Scientist: The target is an FMN-binding negative transcriptional regulator from Shewanella, with this sequence: MYIPLAMAMTDESQVFDFIERYPFGLLISNGEQLVPQASHLPFLLDREARAVHCHLARANDHWRLLDGQQVRLVFSGPHAYISPLWYRNQPSVPTWNYSAVHVLGRARCLPATESIPLLMRMCDRFDPELTGRTEVLAPEYVERLSKAIVAVTIEIASLEAKVKYGQHKKTADQQGVFDGLSSSSSAEAQGLAADMLRLDIGTGRD

The starting binder is a nanobody: DVQLQESGGGLVQAGGSLRLSCAASGSISDRGAYGWWRQAPGKEREFVARILRGGRILLADSVKGRFTISIDSAENTLALQMNRLKPEDTAVYYCFALLDYAYWGQGTQVTVSS

Predicted structure:
Amino acid sequence: MYIPLAMAMTDESQVFDFIERYPFGLLISNGEQLVPQASHLPFLLDREARAVHCHLARANDHWRLLDGQQVRLVFSGPHAYISPLWYRNQPSVPTWNYSAVHVLGRARCLPATESIPLLMRMCDRFDPELTGRTEVLAPEYVERLSKAIVAVTIEIASLEAKVKYGQHKKTADQQGVFDGLSSSSSAEAQGLAADMLRLDIGTGRD
Amino acid sequence: DVQLQESGGGLVQAGGSLRLSCAASGSISDRGAYGWWRQAPGKEREFVARILRGGRILLADSVKGRFTISIDSAENTLALQMNRLKPEDTAVYYCFALLDYAYWGQGTQVTVSS
């Protein structure tokens, strides 16, 4: 990923927080005929193991060549179009601001005996109220479901993290961008503005 | 998690004034943006005003010179002073906080009679 120095997020704890905040990502691996394979999946970060876990439907052929392969995971944060009409300093050009994390690592397909524990860990992460609701998530149904999936672990080899929120612009331009985003009815624009405030990046404050 | 509660809506004659208040359940953050949006019947929700905790204000063009937005940190409230009200200002007014997410109040009705 192209990461200018001013846009780099280098603190591993912050990168891991990003993955947990935006856990629905993209698994990319080598494919046939020089076309990469890609699957959109929820991921579970395991900080102690320095690994990221997921599962694929067994009917999704992506898993068949995945074991032992080097892969790239992509986690996407907020993003929005930035109009040059929002800048105080003109002329200027349009751009997109965004944040993203890439994980490079080795994939390992887990044995079937590890599928149910992984599924239950993911349920606890995304819906802790579901844990113990056996009238909804019946054990025999969970067992049948576990046979229809392949559990996968990606051991983290390296992290690449970018936050492009306009921090390289002059204060007045940052204020104009934040005004444009925060007064837009677009959910994308408001989501980016909220994250700019949370991180105090690109808002033109102080 | 932030809860927002509006008050001060009602019926007023054209040319009159109203003051809306919004109480926040948590402390108003130095990093937050706070404001008001409105929705008239059959229309989309539209931006009215926003203030940062440093006093920087943005107003919609339709309300500039008539509306004033402020934060009272001691009372932990957001206020919208609405002067020279027009029938087209008739709407449900929503308190809004932009923090780690967008948070909305339940709304308060403002009706401006001609």

How does it sit, numbering each chain sequentially rather than by an antibody scheme?

Colleague: All structures and binding outcomes here are computational estimates, with nothing measured. The nanobody covers the target's C-terminal helices and loops. In CDR2, R50 and R56 form salt bridges with target D179, and R50 also hydrogen-bonds to target S182. Binder A33, R50 and L52 surround target F178. Framework residues W37 and F47 rest on the target's serine loop, L98 of CDR3 lies against target A193, A194 and L197, and D30 and R31 of CDR1 hydrogen-bond to target R205 and R198, respectively.

Scientist: What does the first round, R56K/L58P in CDR2, do?

Colleague: It scores far below the start, with no reliable placement on the target. Binder R56 and L58 both originally meet target D179. Lysine keeps the charge but lacks arginine's broad hydrogen-bonding group, while proline may distort the backbone. Either could be responsible.

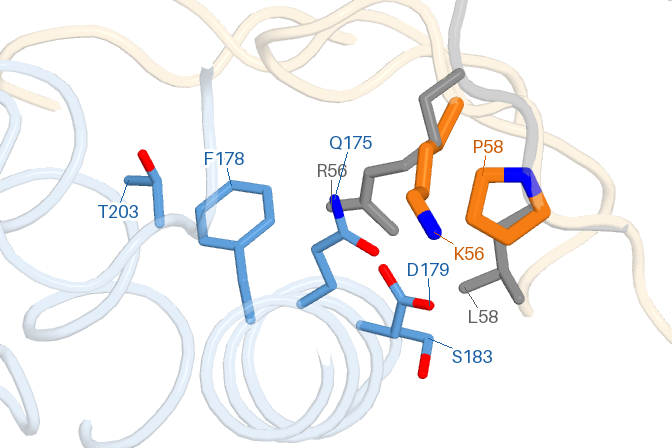
R56K/L58P laid onto the earlier pose near target Q175 and D179, with old side chains gray, new ones orange and target residues blue. Throughout, dashed lines are the polar contacts of just the one model drawn; the description keeps to bonds found in a majority of the models.

Scientist: How about D30Q/D100S, in CDR1 and CDR3?

Colleague: The modelled interface deteriorates. Binder position 30 loses its backbone hydrogen bond to target R205, and binder A33 slips off target F178. Position 100 remains marginal. Both aspartates lie near target arginines, so their negative charge may be useful.

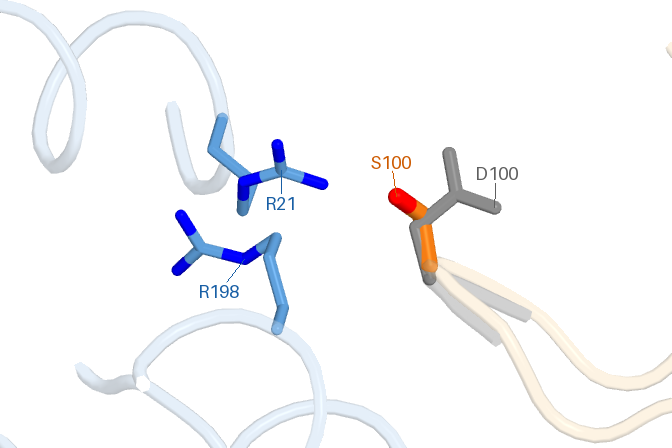
D100S beside target R21 and R198.

Scientist: And R50H/F96A, in CDR2 and CDR3?

Colleague: That comes out behind in the prediction. Histidine, shorter and mostly neutral, rests on target S182 but loses the hydrogen bond there, the D179 salt bridge and the F178 contact. Alanine gives up a faint touch on target Q190. Binder R53 also approaches target R205, a possible source of repulsion.

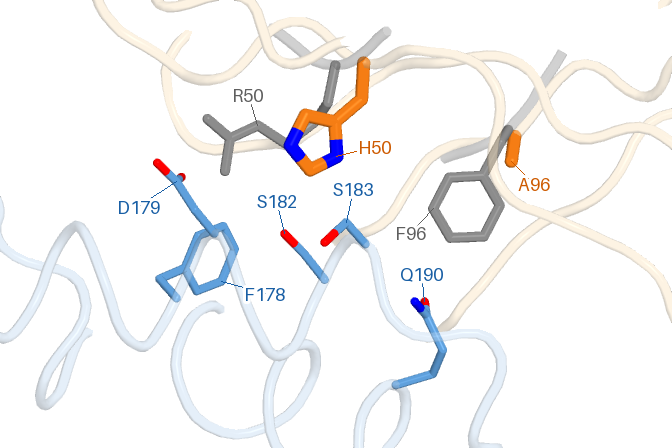
R50H/F96A with target F178, D179, S182 and Q190.

Scientist: What happens with A33L/Y101D, in CDR1 and CDR3?

Colleague: It is inferior by the score. Leucine meets target F178 as alanine does, but binder R50 loses contact with that ring, suggesting crowding. The aspartate only grazes target A194, and its share in the result is unclear.

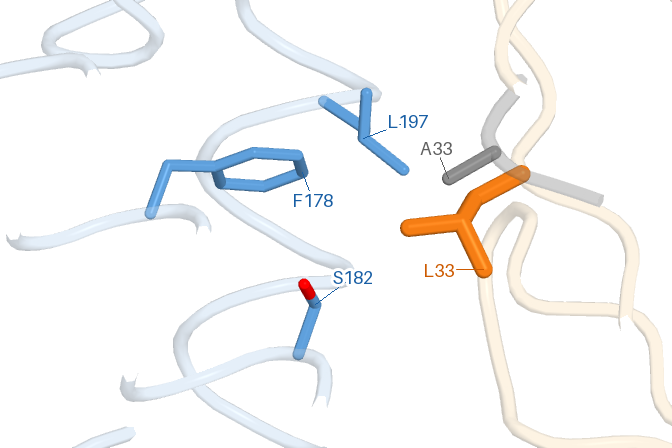
A33L among target F178, S182 and L197.

Scientist: What about D30G/L98W?

Colleague: It is predicted to impair binding severely, and no trustworthy pose emerges. Tryptophan may be too bulky for leucine's place on the helix at target A193, A194 and L197. Glycine could also loosen the loop that bonds to target R205.

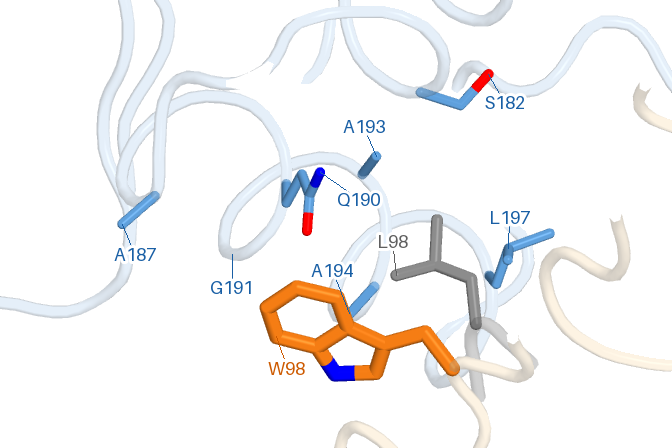
L98W laid onto the earlier pose near target A193, A194 and L197.

Scientist: How does L99K/Y101G, within CDR3, fare?

Colleague: It scores above the start and becomes the best design so far. Binder position 99 trades a light touch on target L197 for similar ones on D195 and R198, while position 101 no longer brushes target R21. Lysine may suit the acidic D195, but such faint contacts do not really explain the gain.

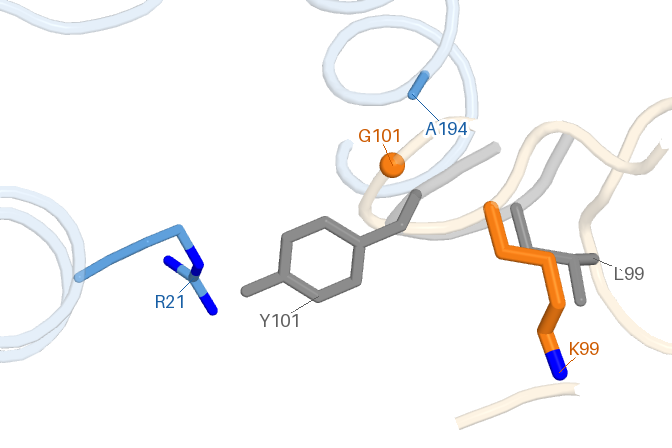
L99K/Y101G with target R21 and A194.

Scientist: Building on that, what does A33L/R56G do?

Colleague: The modelled interface deteriorates. Glycine removes the salt bridge to target D179 and the packing against Q175. Leucine presses on target F178, while binder R50 loses both that ring and its hydrogen bond to target S182.

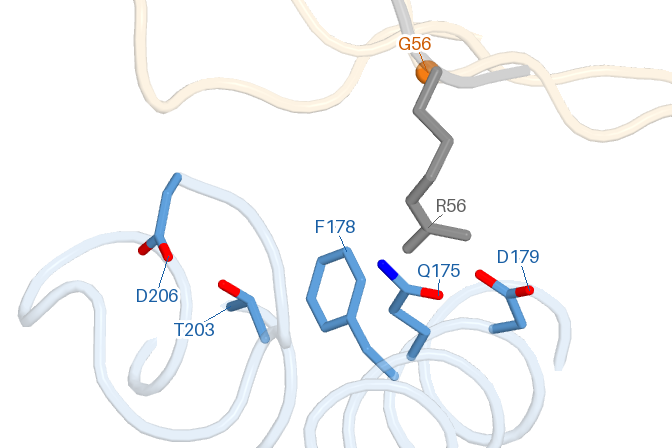
R56G near target Q175, F178 and D179.

Scientist: And A33L/G101R?

Colleague: It scores below the best design so far. Arginine merely skims target A194, as glycine does. With leucine against target F178, binder R50 loses the same contacts again, which strengthens the suspicion of crowding.

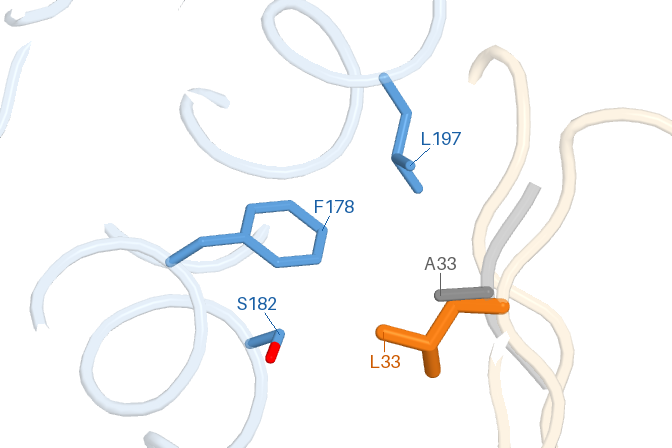
A33L beside target F178, S182 and L197.

Scientist: What comes of L98Y/A102R in CDR3?

Colleague: It falls far behind in the prediction, without a dependable pose. Binder L98 normally nestles among target S182, Q190, A193 and L197, and A102 just reaches target Q190. Tyrosine, like tryptophan, may not fit at position 98, though neither is tested alone.

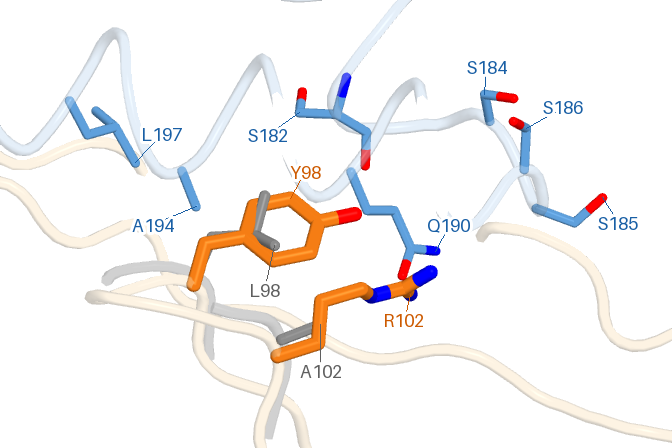
L98Y/A102R laid onto the earlier pose near target S182, Q190 and L197.

Scientist: What does R50D/R56M give?

Colleague: It is greatly inferior by the score, and its placement is uncertain. Both arginines that pair with target D179 disappear, and the new aspartate would probably repel that residue.

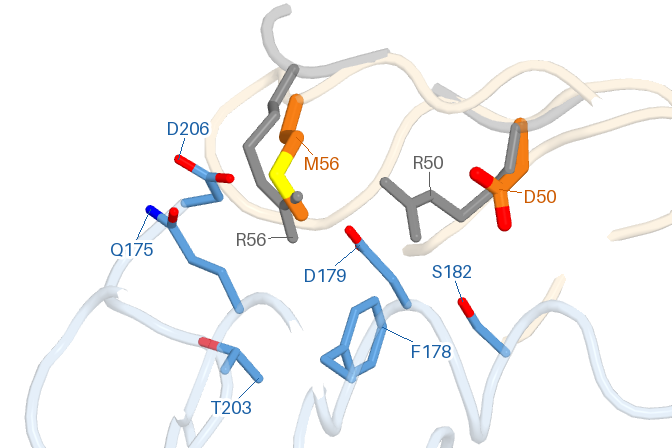
R50D/R56M laid onto the earlier pose around target F178, D179 and S182.

Scientist: How about F96W alone?

Colleague: This swap is predicted to improve binding and is carried forward. Phenylalanine hardly reaches target S182, whereas tryptophan lies against S182 and Q190 and hydrogen-bonds to Q190. A larger ring with a hydrogen-bond donor seems well suited to this polar patch, even though binder R53 moves near the like-charged target R205.

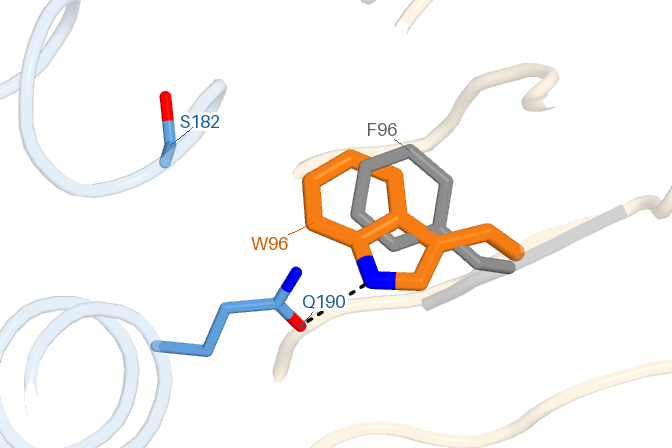
F96W with target S182 and Q190.

Scientist: And A102S?

Colleague: It scores about level, so alanine stays. Serine gains a hydrogen bond to target Q190 as binder W96 loses its own, perhaps an even trade. A new salt bridge from binder R31 to target D200 brings no evident net benefit.

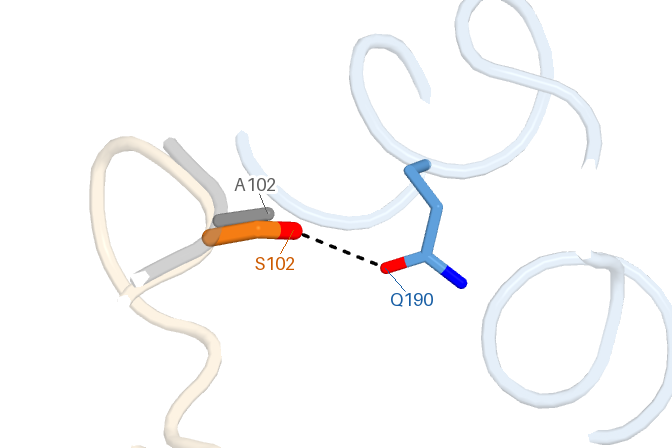
A102S beside target Q190.

Scientist: What if the round combines A33L/A102S?

Colleague: That comes out behind in the prediction. Target Q190 switches partners as before, leucine contacts target F178 and L197, and binder R50 loses its hydrogen bond to target S182. Since A102S alone is neutral, leucine is the likely cause.

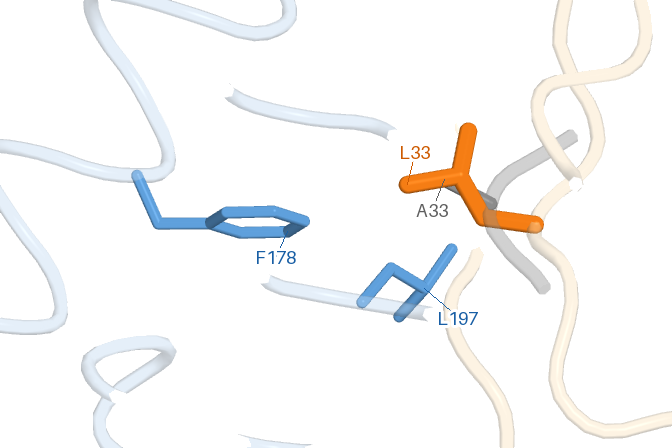
A33L with target F178 and L197.

Scientist: How does G32R/R50N fare?

Colleague: The modelled interface deteriorates sharply. Short, neutral asparagine keeps neither the salt bridge to target D179 nor the hydrogen bond to S182. In CDR1, the new arginine only brushes target L197, as glycine does, and neighboring R31 loses its bond to the backbone of target R198.

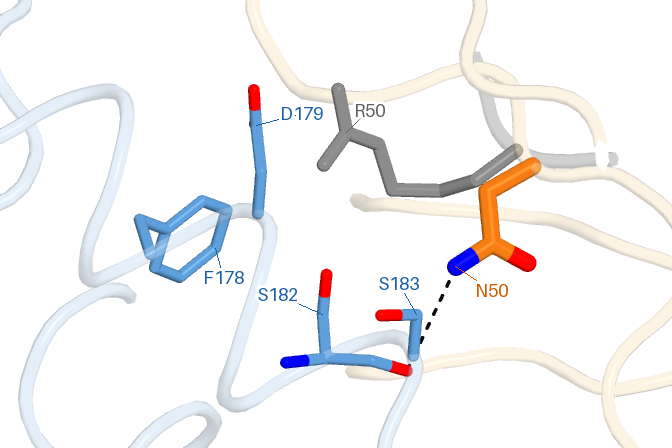
R50N near target F178, D179, S182 and S183.

Scientist: What about R31Y?

Colleague: It is predicted to impair binding. Tyrosine removes a positive charge near target R205, but forfeits the hydrogen bond to target R198 and finds no stable partner. Binder W96 and L98 also lose packing against target S182 and A194, respectively.

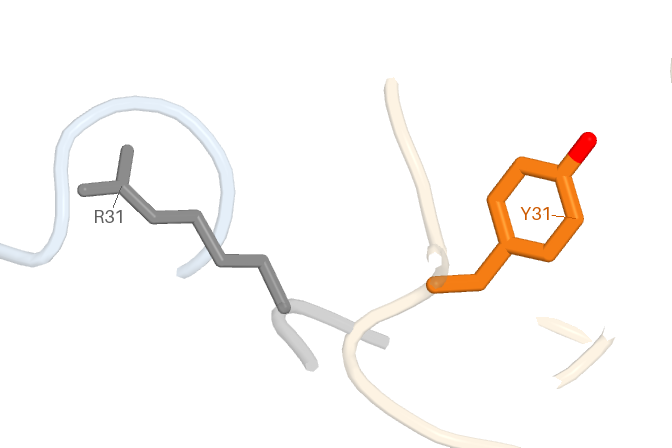
R31Y, with the old binder laid onto the new pose and no target residue close enough to draw.

Scientist: And A102F?

Colleague: It scores below the best design so far. Phenylalanine lies against target A187 and Q190, where alanine only skims Q190. The added contact does not explain the decline.

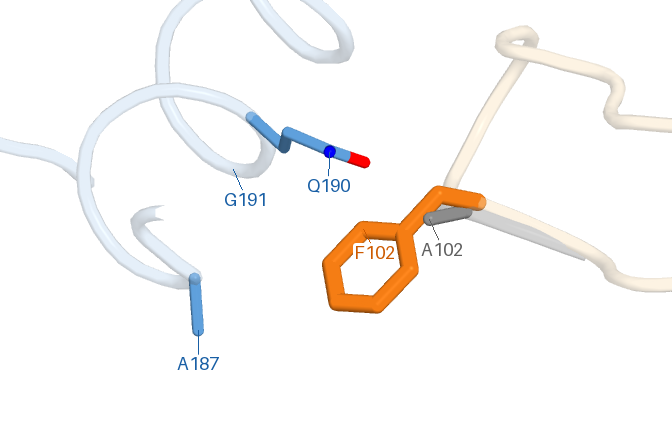
A102F beside target A187, Q190 and G191.

Scientist: What does R31H/L52M do?

Colleague: The modelled interface improves, and both swaps are kept. Histidine gives up the bond to target R198 and hydrogen-bonds to R205, where arginine presents a like charge. Methionine keeps target F178 and also reaches D206. Binder G54 and R56 gain hydrogen bonds to the backbone of target D206 and T203, and binder R53 no longer sits close to target R205. Less repulsion and a better-held target tail could explain this, but neither swap can take the credit alone.

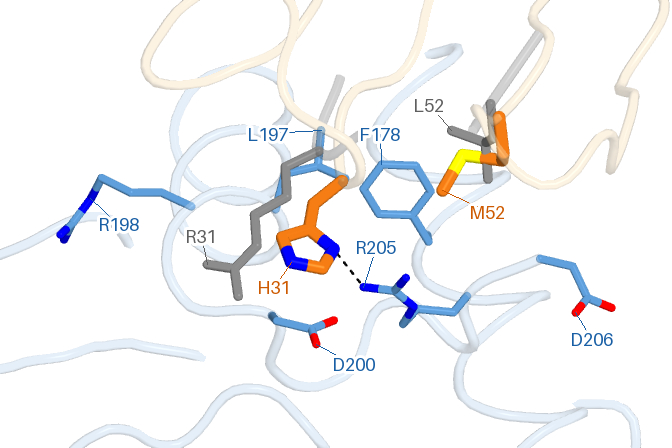
R31H/L52M with target F178, R198, R205 and D206.

Scientist: And A33T/R56T?

Colleague: It scores far below the best design so far. Threonine at 56 loses arginine's whole network with target Q175, D179 and the tail, while threonine at 33 scarcely meets target F178. Binder R50 loses its F178 packing and S182 hydrogen bond, and binder G54 lets go of target D206.

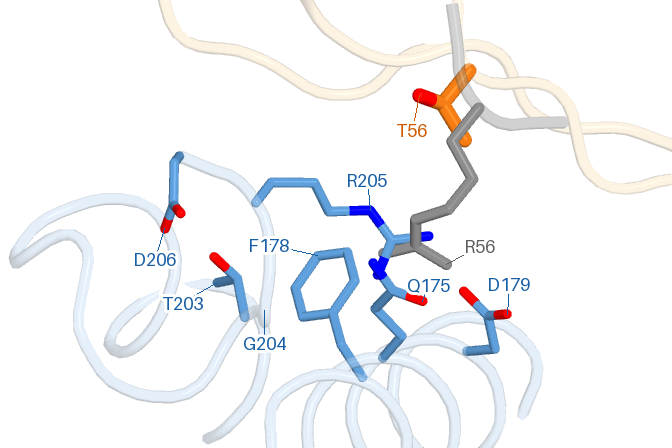
R56T near target Q175, D179, T203, R205 and D206.

Scientist: Which design is best overall?

Colleague: The one carrying R31H/L52M/F96W/L99K/Y101G. It comes out far ahead of the start in the prediction, with a confidently modelled interface.

Its sequence is: DVQLQESGGGLVQAGGSLRLSCAASGSISDHGAYGWWRQAPGKEREFVARIMRGGRILLADSVKGRFTISIDSAENTLALQMNRLKPEDTAVYYCWALKDGAYWGQGTQVTVSS

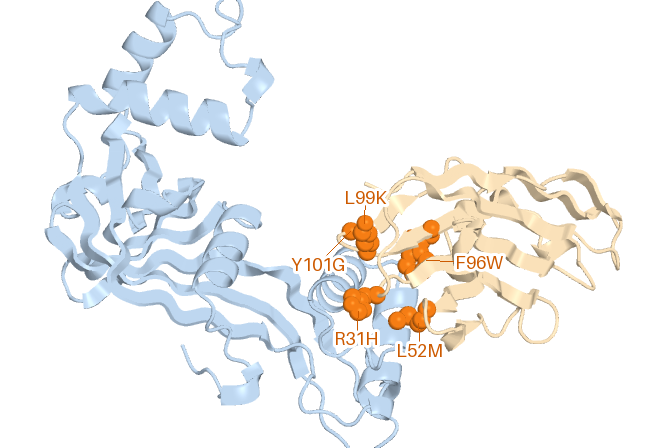
The final complex, with the target pale blue, the binder pale orange and side chains changed from the start as orange spheres.

Scientist: So what does this target want from a binder?

Colleague: The predictions favor arginines at binder positions 50 and 56, both paired with target D179, with R50 also bonding to target S182 and R56 to the target's tail. Every replacement fares worse, though always alongside another swap. Target F178 appears best served by a small alanine at binder 33, leaving room for R50. Leucine at binder 98 covers the helix around target L197, while framework W37 and F47, never varied, cover the serine loop.

They also favor tryptophan at binder 96 against target S182 and Q190, histidine at 31 together with methionine at 52 toward the tail, and lysine at 99 together with glycine at 101, for less clear reasons. They argue against leucine at binder 33, tyrosine at 31 and phenylalanine at 102, and, more tentatively, against large aromatics at 98 or giving up the aspartate at 30.